Minibinder designs against a biphenyl dioxygenase ferredoxin

The binder covered a surface made mostly of loops, with many acidic side chains and a tryptophan near the C-terminus, on the ferredoxin subunit of the biphenyl dioxygenase system from Pseudomonadota. All structures and binding effects described here were computed, not measured.

Target sequence: MSDWVDVAAIGDFPAGAVRSVEVDGAQVAVFNVDGTCYAIEDICPHDGGILTGGVVEGDVVVCPRHGARFCIRTGKVLAPPAYEDVVAFPVRIEAGVVQVRDDRWD

Starting binder, 86 residues: SLNLSPGERRMLRRAARKLMERYAKGDSPEAKREGLKEVLEIMDDPEKLAALEEEMRPKVSGEAKFERFMRQLREIIKEMIRELEQ

Here is the predicted structure of the unmutated complex.
């Protein structure tokens, strides 16, 4: 089992906040969507670019390079030019700290 | 060496271990080595590789990154076998 990685104290990560962190060699974008935190791999499958910095509309992130859309909650692709989902990672709040973990190889 | 960050190496070794555990017939170094060799044999067989890739593809975002992941995984497995032979 891999370790939980600290992202931020919840008081420093209000609704609408976004942060990219490294988790076991993967770059992971963590979002606070209306008080609930979600994490997806910070990569656009279309061209390998990063998703952080893109527009966030509710629970949708829009890739800044070519406008592919992804569900922040699930990683599911919602609009071209990407046609593949991104990996979603578990998030928790532990002792007031937002944490993310790579559970792919449990 | 594969020029991997410590985190990337740790992730790849976890993935390799998970696959090895499907085929290893015990916890001895010999059983582990044979399990890793079975994984390599699967990766060298096009039909078995295609099935493995279909299972693993959702775990890695992006086609180009997935192809790189599979190449790195194969090399990590070879490295782990060499460690067990030392």
């Amino acid at each position: 089992m891999s370790d939980w990685v600290d992202v931020a104290a919840i008081g420093d990560f209000p609704a609408g906040a976004v942060r990219s962190v490294e988790v076991d060699g993967a770059q992971v974008a963590v979002f606070n969507v209306d008080g609930t935190c979600y994490a997806i791999e910070d990569i656009c499958p279309h061209d390998g670019g990063i998703l952080t910095g893109g527009v966030v509309e509710g629970d949708v992130v829009v890739c800044p390079r070519h406008g592919a859309r992804f569900c922040i909650r699930t990683g599911k692709v919602l609009a071209p030019p990407a046609y593949e989902d991104v990996v979603a990672f578990p998030v928790r709040i532990e002792a007031g700290v937002v944490q993310v973990r790579d559970d792919r190889w449990d | 060496s594969l020029n991997l960050s410590p985190g990337e190496r740790r992730m790849l070794r976890r993935a390799a271990r998970k696959l090895m555990e499907r085929y290893a017939k015990g916890d001895s170094p010999e059983a582990k080595r044979e399990g890793l060799k079975e994984v390599l044999e699967i990766m060298d067989d096009p039909e078995k590789l295609a099935a493995l890739e279909e299972e693993m593809r959702p775990k890695v975002s992006g086609e180009a990154k997935f192809e790189r992941f599979m190449r790195q995984l194969r090399e990590i497995i070879k490295e782990m076998i060499r460690e067990l032979e030392q």

At the start, binder residues Met11, Ala15, Met56, Lys59 and Phe69 gathered around target Trp105. Binder Arg10 and Arg14 formed salt bridges with target Asp24, while binder Ser61 and Lys65 engaged target Glu41. Every substitution was made in the binder, on the best design so far, called the incumbent.

Met56 to Phe with Pro58 to Lys, both in helix 3, was predicted to bind more loosely than the start. Phenylalanine lay against target Trp105 as methionine had, position 58 still only grazed target Val87, and binder Lys18 gained contact with the tryptophan. These contacts did not explain the loss.

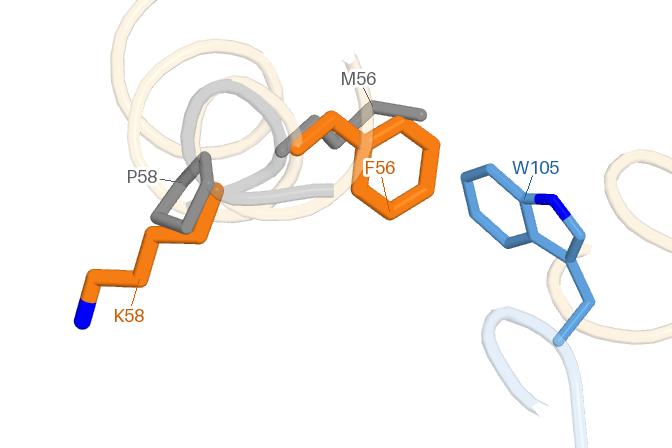
Met56 to Phe and Pro58 to Lys with target Trp105, showing old side chains in gray, new ones in orange and target residues in blue. These views use one predicted model apiece and draw its polar contacts as dashes; the text counts only contacts that most of the models share.

Per the model, Glu63 to Gln in helix 4 boosted affinity, and this design became the incumbent. Glutamine kept the backbone hydrogen bond to target Glu84 without placing a negative charge beside it, and binder Arg57 gained a salt bridge to that glutamate. Relief of charge repulsion probably contributed.

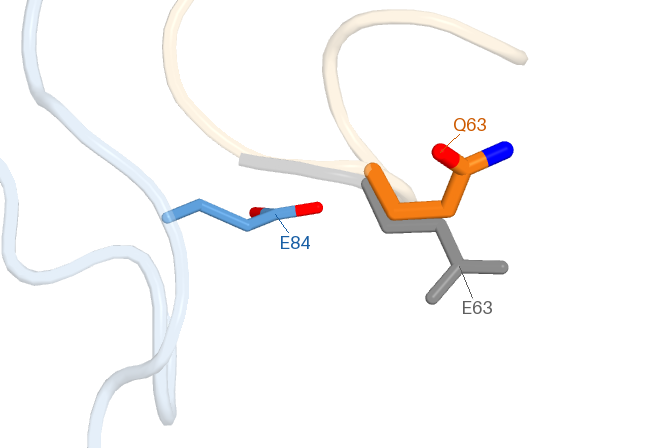
Glu63 to Gln beside target Glu84.

With Met56 to Val and Ala64 to Arg introduced, predicted affinity fell sharply, and the binder could not be placed reliably. Valine is shorter than methionine and may have lost touch with target Trp105. Binder Ala64, in helix 4, had made no steady target contact, but either change could have been responsible.

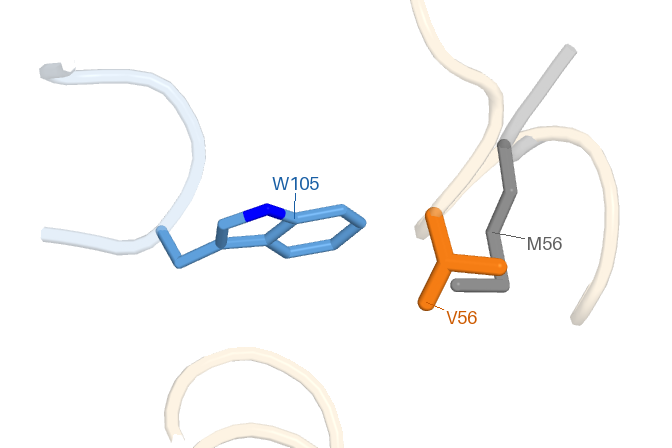
Met56 to Val with target Trp105, overlaid on the earlier pose.

Pro58 to Lys with Val60 to Ser left computed affinity greatly diminished versus the incumbent, with no dependable binding position. The original residues, in helix 3 and the following loop, had only brushed target Val87, so lost contacts hardly accounted for so large a drop.

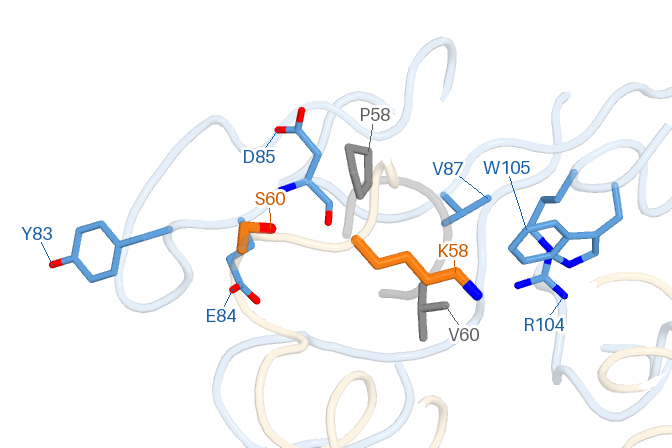
Pro58 to Lys and Val60 to Ser on the earlier pose, with target Glu84, Val87 and Trp105.

Next to the incumbent, the design with Leu2 to Pro and Ala64 to Arg was predicted to bind far worse. Its placement was uncertain, although neither binder Leu2, in the N-terminal loop, nor Ala64 had steadily touched the target. Arginine at 64 had now appeared in two large losses, making it a suspect.

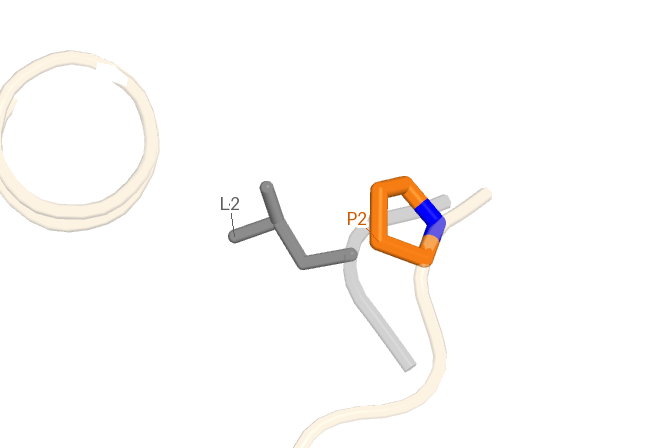
Leu2 to Pro on the earlier pose, with no target residue near enough to draw.

Val60 to Ser alone was expected to lose much of the incumbent's affinity, and gave no convincing complex. It was therefore enough to explain the earlier loss alongside Pro58 to Lys. Since valine scarcely reached target Val87, its nonpolar branches may instead have shaped the binder loop carrying Ser61.

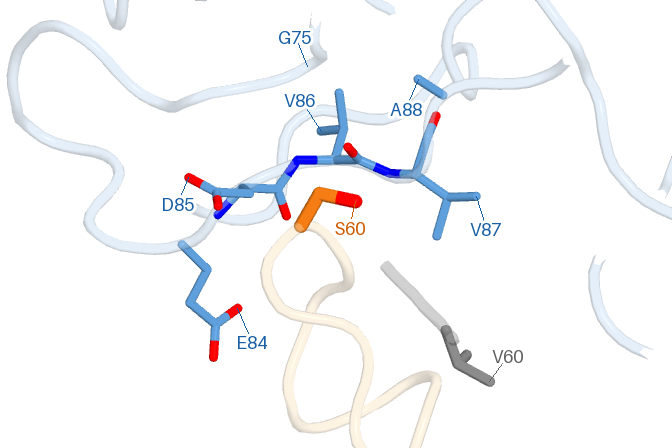
Val60 to Ser on the earlier pose, with target Asp85, Val86 and Val87.

Glu8 to Tyr with Arg14 to Met, in helix 1, bound far more loosely in the model, with no settled orientation. Binder Glu8 had rested on target Gly25, while the arginine had bridged target Asp24 and Asp102 and touched target Ser2 and Trp105. Methionine cannot form those salt bridges, a plausible cost, though tyrosine may also have hurt.

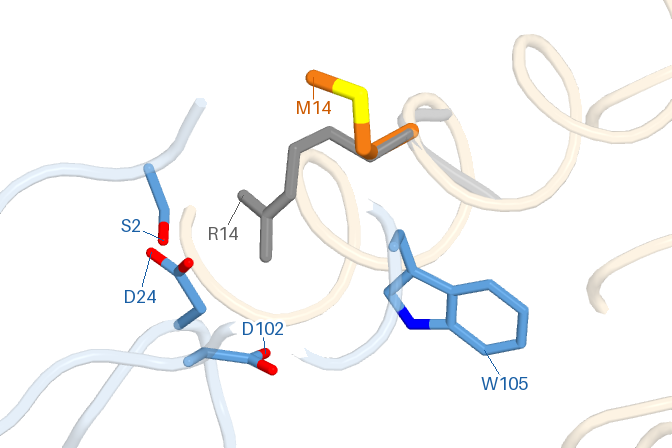
Arg14 to Met on the earlier pose, with target Ser2, Asp24, Asp102 and Trp105.

According to the model, Ala15 to Ser with Ser61 to Phe greatly lowered affinity, leaving the binding mode unclear. The alanine had sat against target Trp105. The loop serine had touched target Val86 and hydrogen-bonded to target Glu41 and the backbone of target Val87. Phenylalanine is bulky and lacks that hydroxyl, while a polar residue at 15 may suit the tryptophan less well.

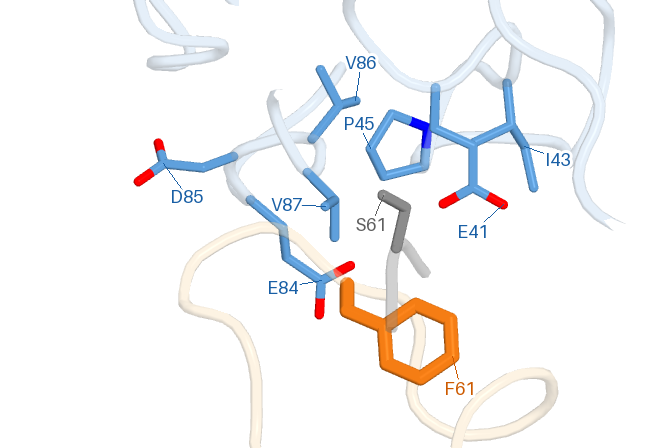
Ser61 to Phe on the earlier pose, with target Glu41, Val86 and Val87.

With Gly7 to Lys and Gln63 to Leu in place, computed affinity fell. Where glycine in helix 1 had hardly met the target, lysine formed a salt bridge with target Glu22 and leaned on target Asp24. Position 63, however, lost its backbone hydrogen bond to target Glu84, which may have outweighed those gains.

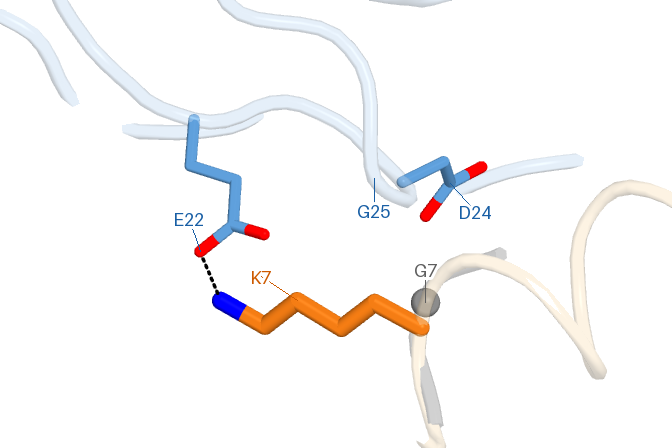
Gly7 to Lys with target Glu22, Asp24 and Gly25.

For Arg10 to Met with Arg14 to Val, predicted affinity was far below the incumbent's, and no trustworthy complex emerged. Both arginines had paired with target Asp24, and the second also with target Asp102. Nonpolar replacements presumably left this acidic patch without partners.

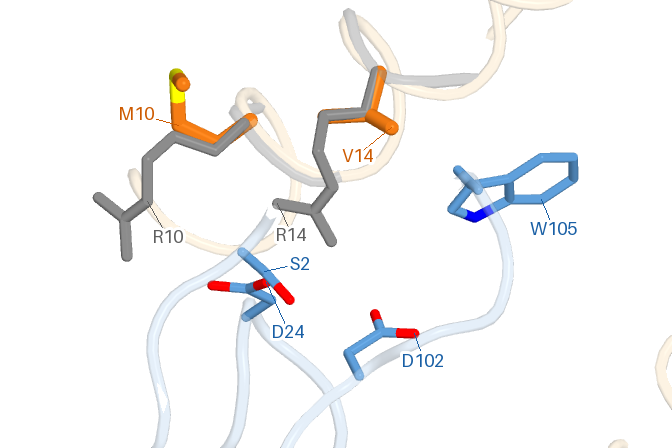
Arg10 to Met and Arg14 to Val on the earlier pose, with target Asp24, Asp102 and Trp105.

Compared with the incumbent, Glu8 to Ala with Met11 to Phe bound far worse in the prediction and lacked a reliable placement. The original residues had touched target Gly25 and Trp105, respectively. A rigid ring may fit beside the tryptophan less easily than flexible methionine, but the two effects could not be separated.

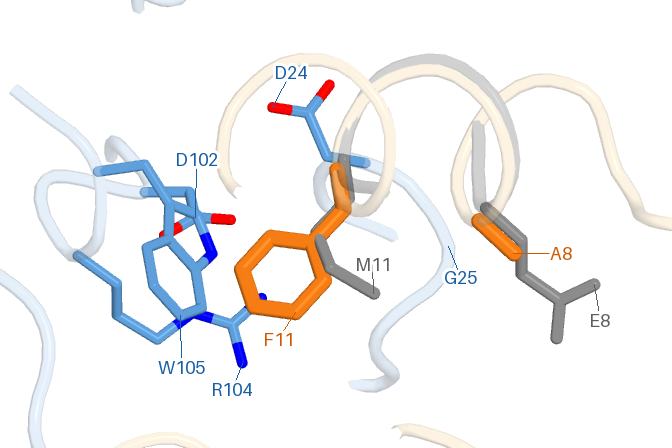
Glu8 to Ala and Met11 to Phe on the earlier pose, with target Gly25 and Trp105.

The design with Arg14 to Asn and Lys18 to Leu was expected to lose a great deal of affinity, and its position was unresolved. Short, neutral asparagine could not reproduce the salt bridges to target Asp24 and Asp102. Nor could leucine supply the lysine's hydrogen bond to the backbone of target Asp106. Either loss may have mattered.

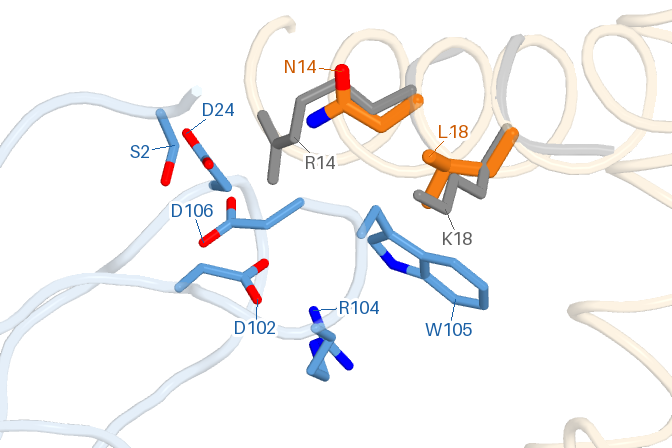
Arg14 to Asn and Lys18 to Leu on the earlier pose, with target Asp24, Asp102 and Asp106.

Arg10 to Gln with Gln63 to Thr gave much looser predicted binding and no clear docking arrangement. Glutamine lacks the charge that had paired with target Asp24. Threonine, branched close to the main chain, may also have disturbed the backbone hydrogen bond to target Glu84.

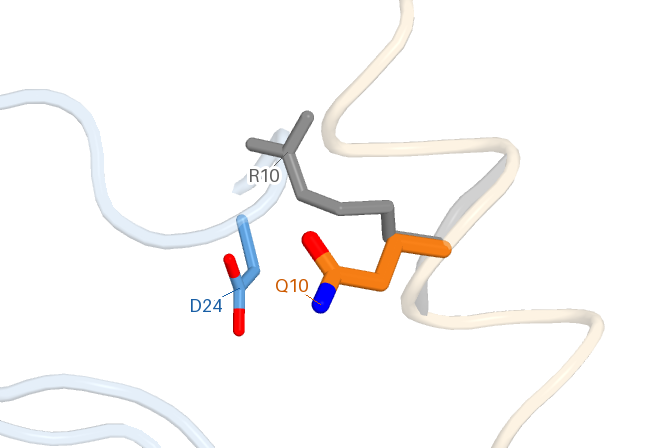
Arg10 to Gln on the earlier pose, with target Asp24.

Per the model, Gly7 to Asn with Glu8 to Arg cut affinity severely, and the binder had no well-defined position. The glycine had skimmed target Asp24 and Gly25, and the glutamate had rested on the latter. Those modest contacts did not explain the result, but adding positive charge near an acidic surface was evidently no guarantee of improvement.

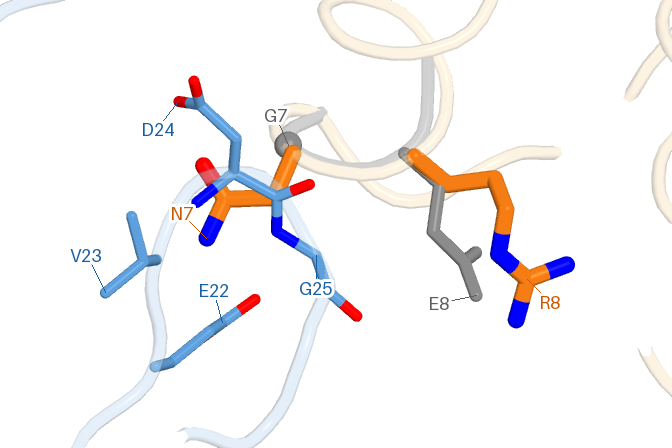
Gly7 to Asn and Glu8 to Arg on the earlier pose, with target Glu22, Asp24 and Gly25.

With Met11 to Arg and Gln63 to Val introduced, modelled affinity dropped steeply. Position 11 gave up its contact with target Trp105 and put a positive charge near target Arg104, and binder Lys18 lost its hydrogen bond to target Asp106. Valine kept the backbone bond to target Glu84, so lost packing and repulsion at position 11 seemed the likelier causes.

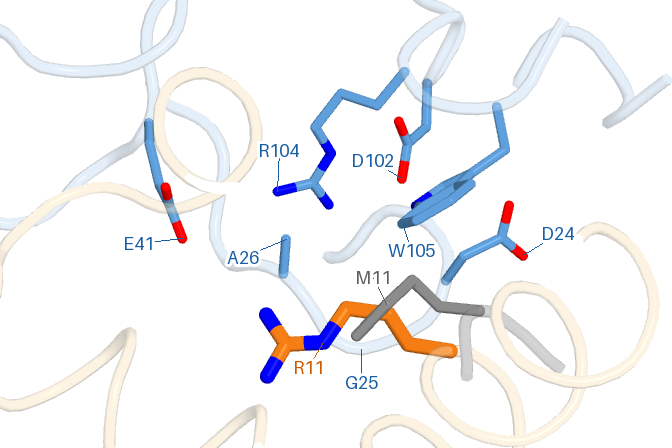
Met11 to Arg with target Asp102, Arg104 and Trp105.

For Lys65 to Gln with Phe66 to Leu, in helix 4, predicted affinity improved, and both joined Gln63 in the incumbent. Position 65 traded a salt bridge with target Glu41 for packing against target Ile43, and binder Arg57 lost its bridge to target Glu84. Position 66 had no steady target contact before or after. The new packing may have helped, or leucine may have adjusted the helix from within.

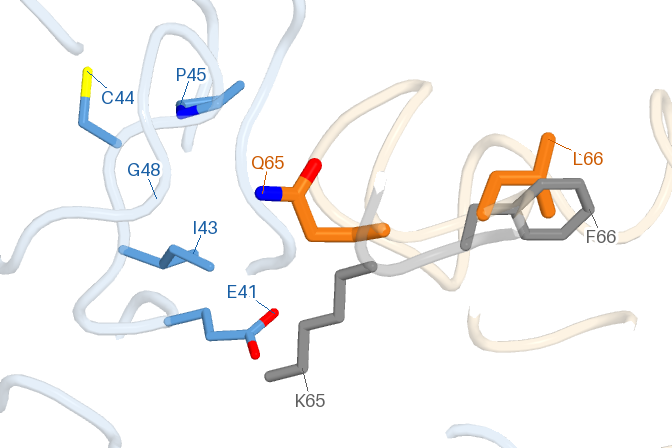
Lys65 to Gln and Phe66 to Leu with target Glu41, Ile43 and Pro45.

Next to that incumbent, Leu2 to Pro with Lys18 to Tyr was predicted to bind better, and both were carried forward. Position 18 exchanged its contacts with target Asp106 for packing against target Trp105, a natural partner for an aromatic ring. Proline made no steady target contact, so tyrosine was the likelier contributor, though it was not tested alone.

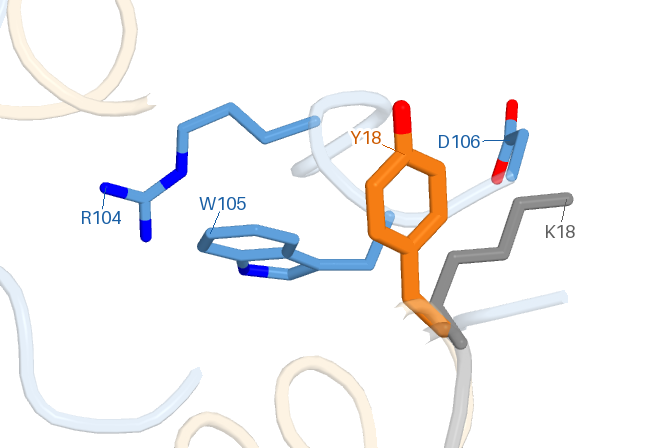
Lys18 to Tyr with target Arg104, Trp105 and Asp106.

The design with Gly7 to Ser and Gln63 to Val was expected to lose affinity. Serine hydrogen-bonded to target Glu22 and touched target Gly25, while valine kept the backbone bond to target Glu84 and added packing there. However, binder Glu8 came off target Gly25 and binder Arg14 off target Ser2, suggesting that helix 1 sat less favorably.

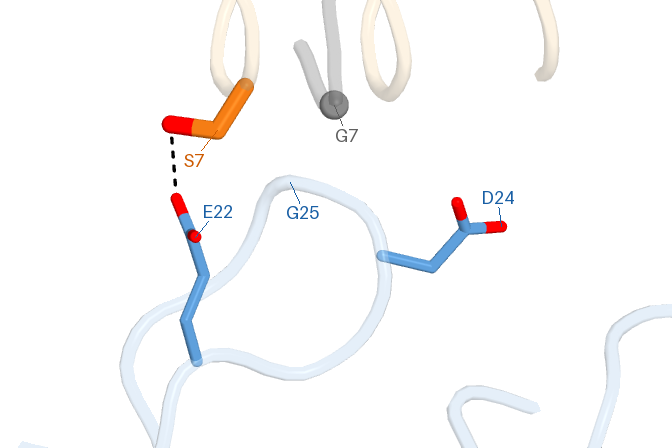
Gly7 to Ser with target Glu22, Asp24 and Gly25.

Met56 to Tyr with Gln63 to Asn was predicted to bind far more loosely. Tyrosine stayed against target Trp105, and asparagine kept the backbone bond to target Glu84 while adding a side-chain hydrogen bond and packing. The contacts offered no explanation, although an aromatic residue at 56 had also figured in an earlier loss.

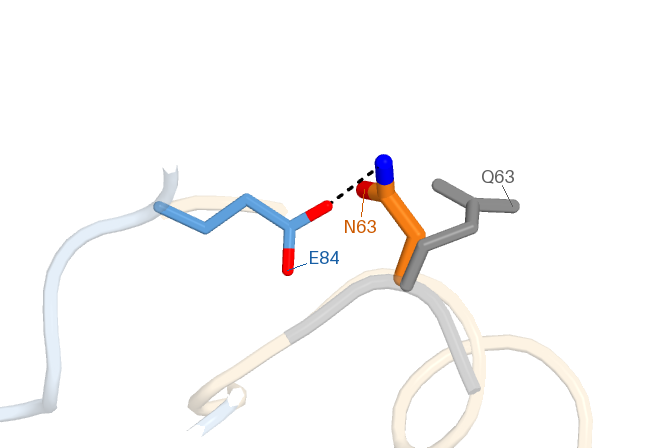
Gln63 to Asn beside target Glu84.

The best design overall carried Leu2 to Pro, Lys18 to Tyr, Glu63 to Gln, Lys65 to Gln and Phe66 to Leu. It was predicted to bind far better than the start, with a confidently modelled interface.

Best design: SPNLSPGERRMLRRAARYLMERYAKGDSPEAKREGLKEVLEIMDDPEKLAALEEEMRPKVSGQAQLERFMRQLREIIKEMIRELEQ

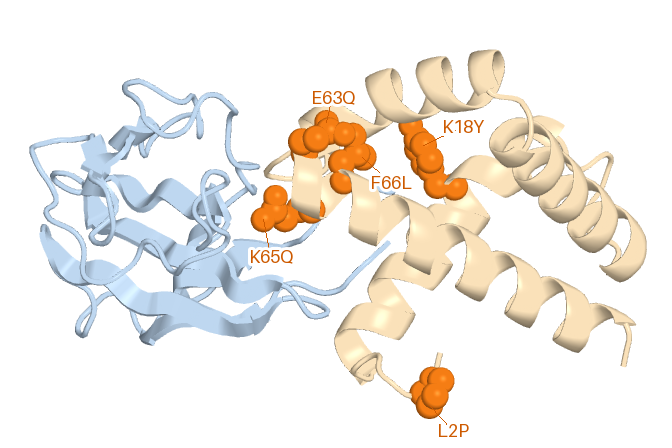
The whole final complex, with the target in pale blue, the binder in pale orange and side chains that differ from the start as orange spheres.

The predictions favored a binder that surrounded target Trp105 with nonpolar surface, supplied by binder Met11, Ala15, Tyr18, Met56 and Phe69 and the long side chains of Arg14 and Lys59. The last also hydrogen-bonded to target Arg104. They favored arginines at binder positions 10 and 14 facing the acidic patch of target Asp24 and Asp102, and a binder loop with valine at 60 and a small hydrogen-bonding serine at 61. In helix 4 they favored glutamine at 63 beside target Glu84, and glutamine at 65 against target Ile43 together with leucine at 66.

The clearest things to avoid were glutamate at binder position 63 and serine at 60, each isolated by a single substitution. Paired substitutions argued less directly against removing either arginine, replacing the methionines at 11 or 56, altering positions 7 or 8, and putting arginine at 64 or a bulky ring at 61. Designs with leucine, threonine, valine or asparagine at 63 all lost predicted affinity, so other neutral residues could not be assumed to replace glutamine. Extra salt bridges or hydrogen bonds did not by themselves mean better predicted binding.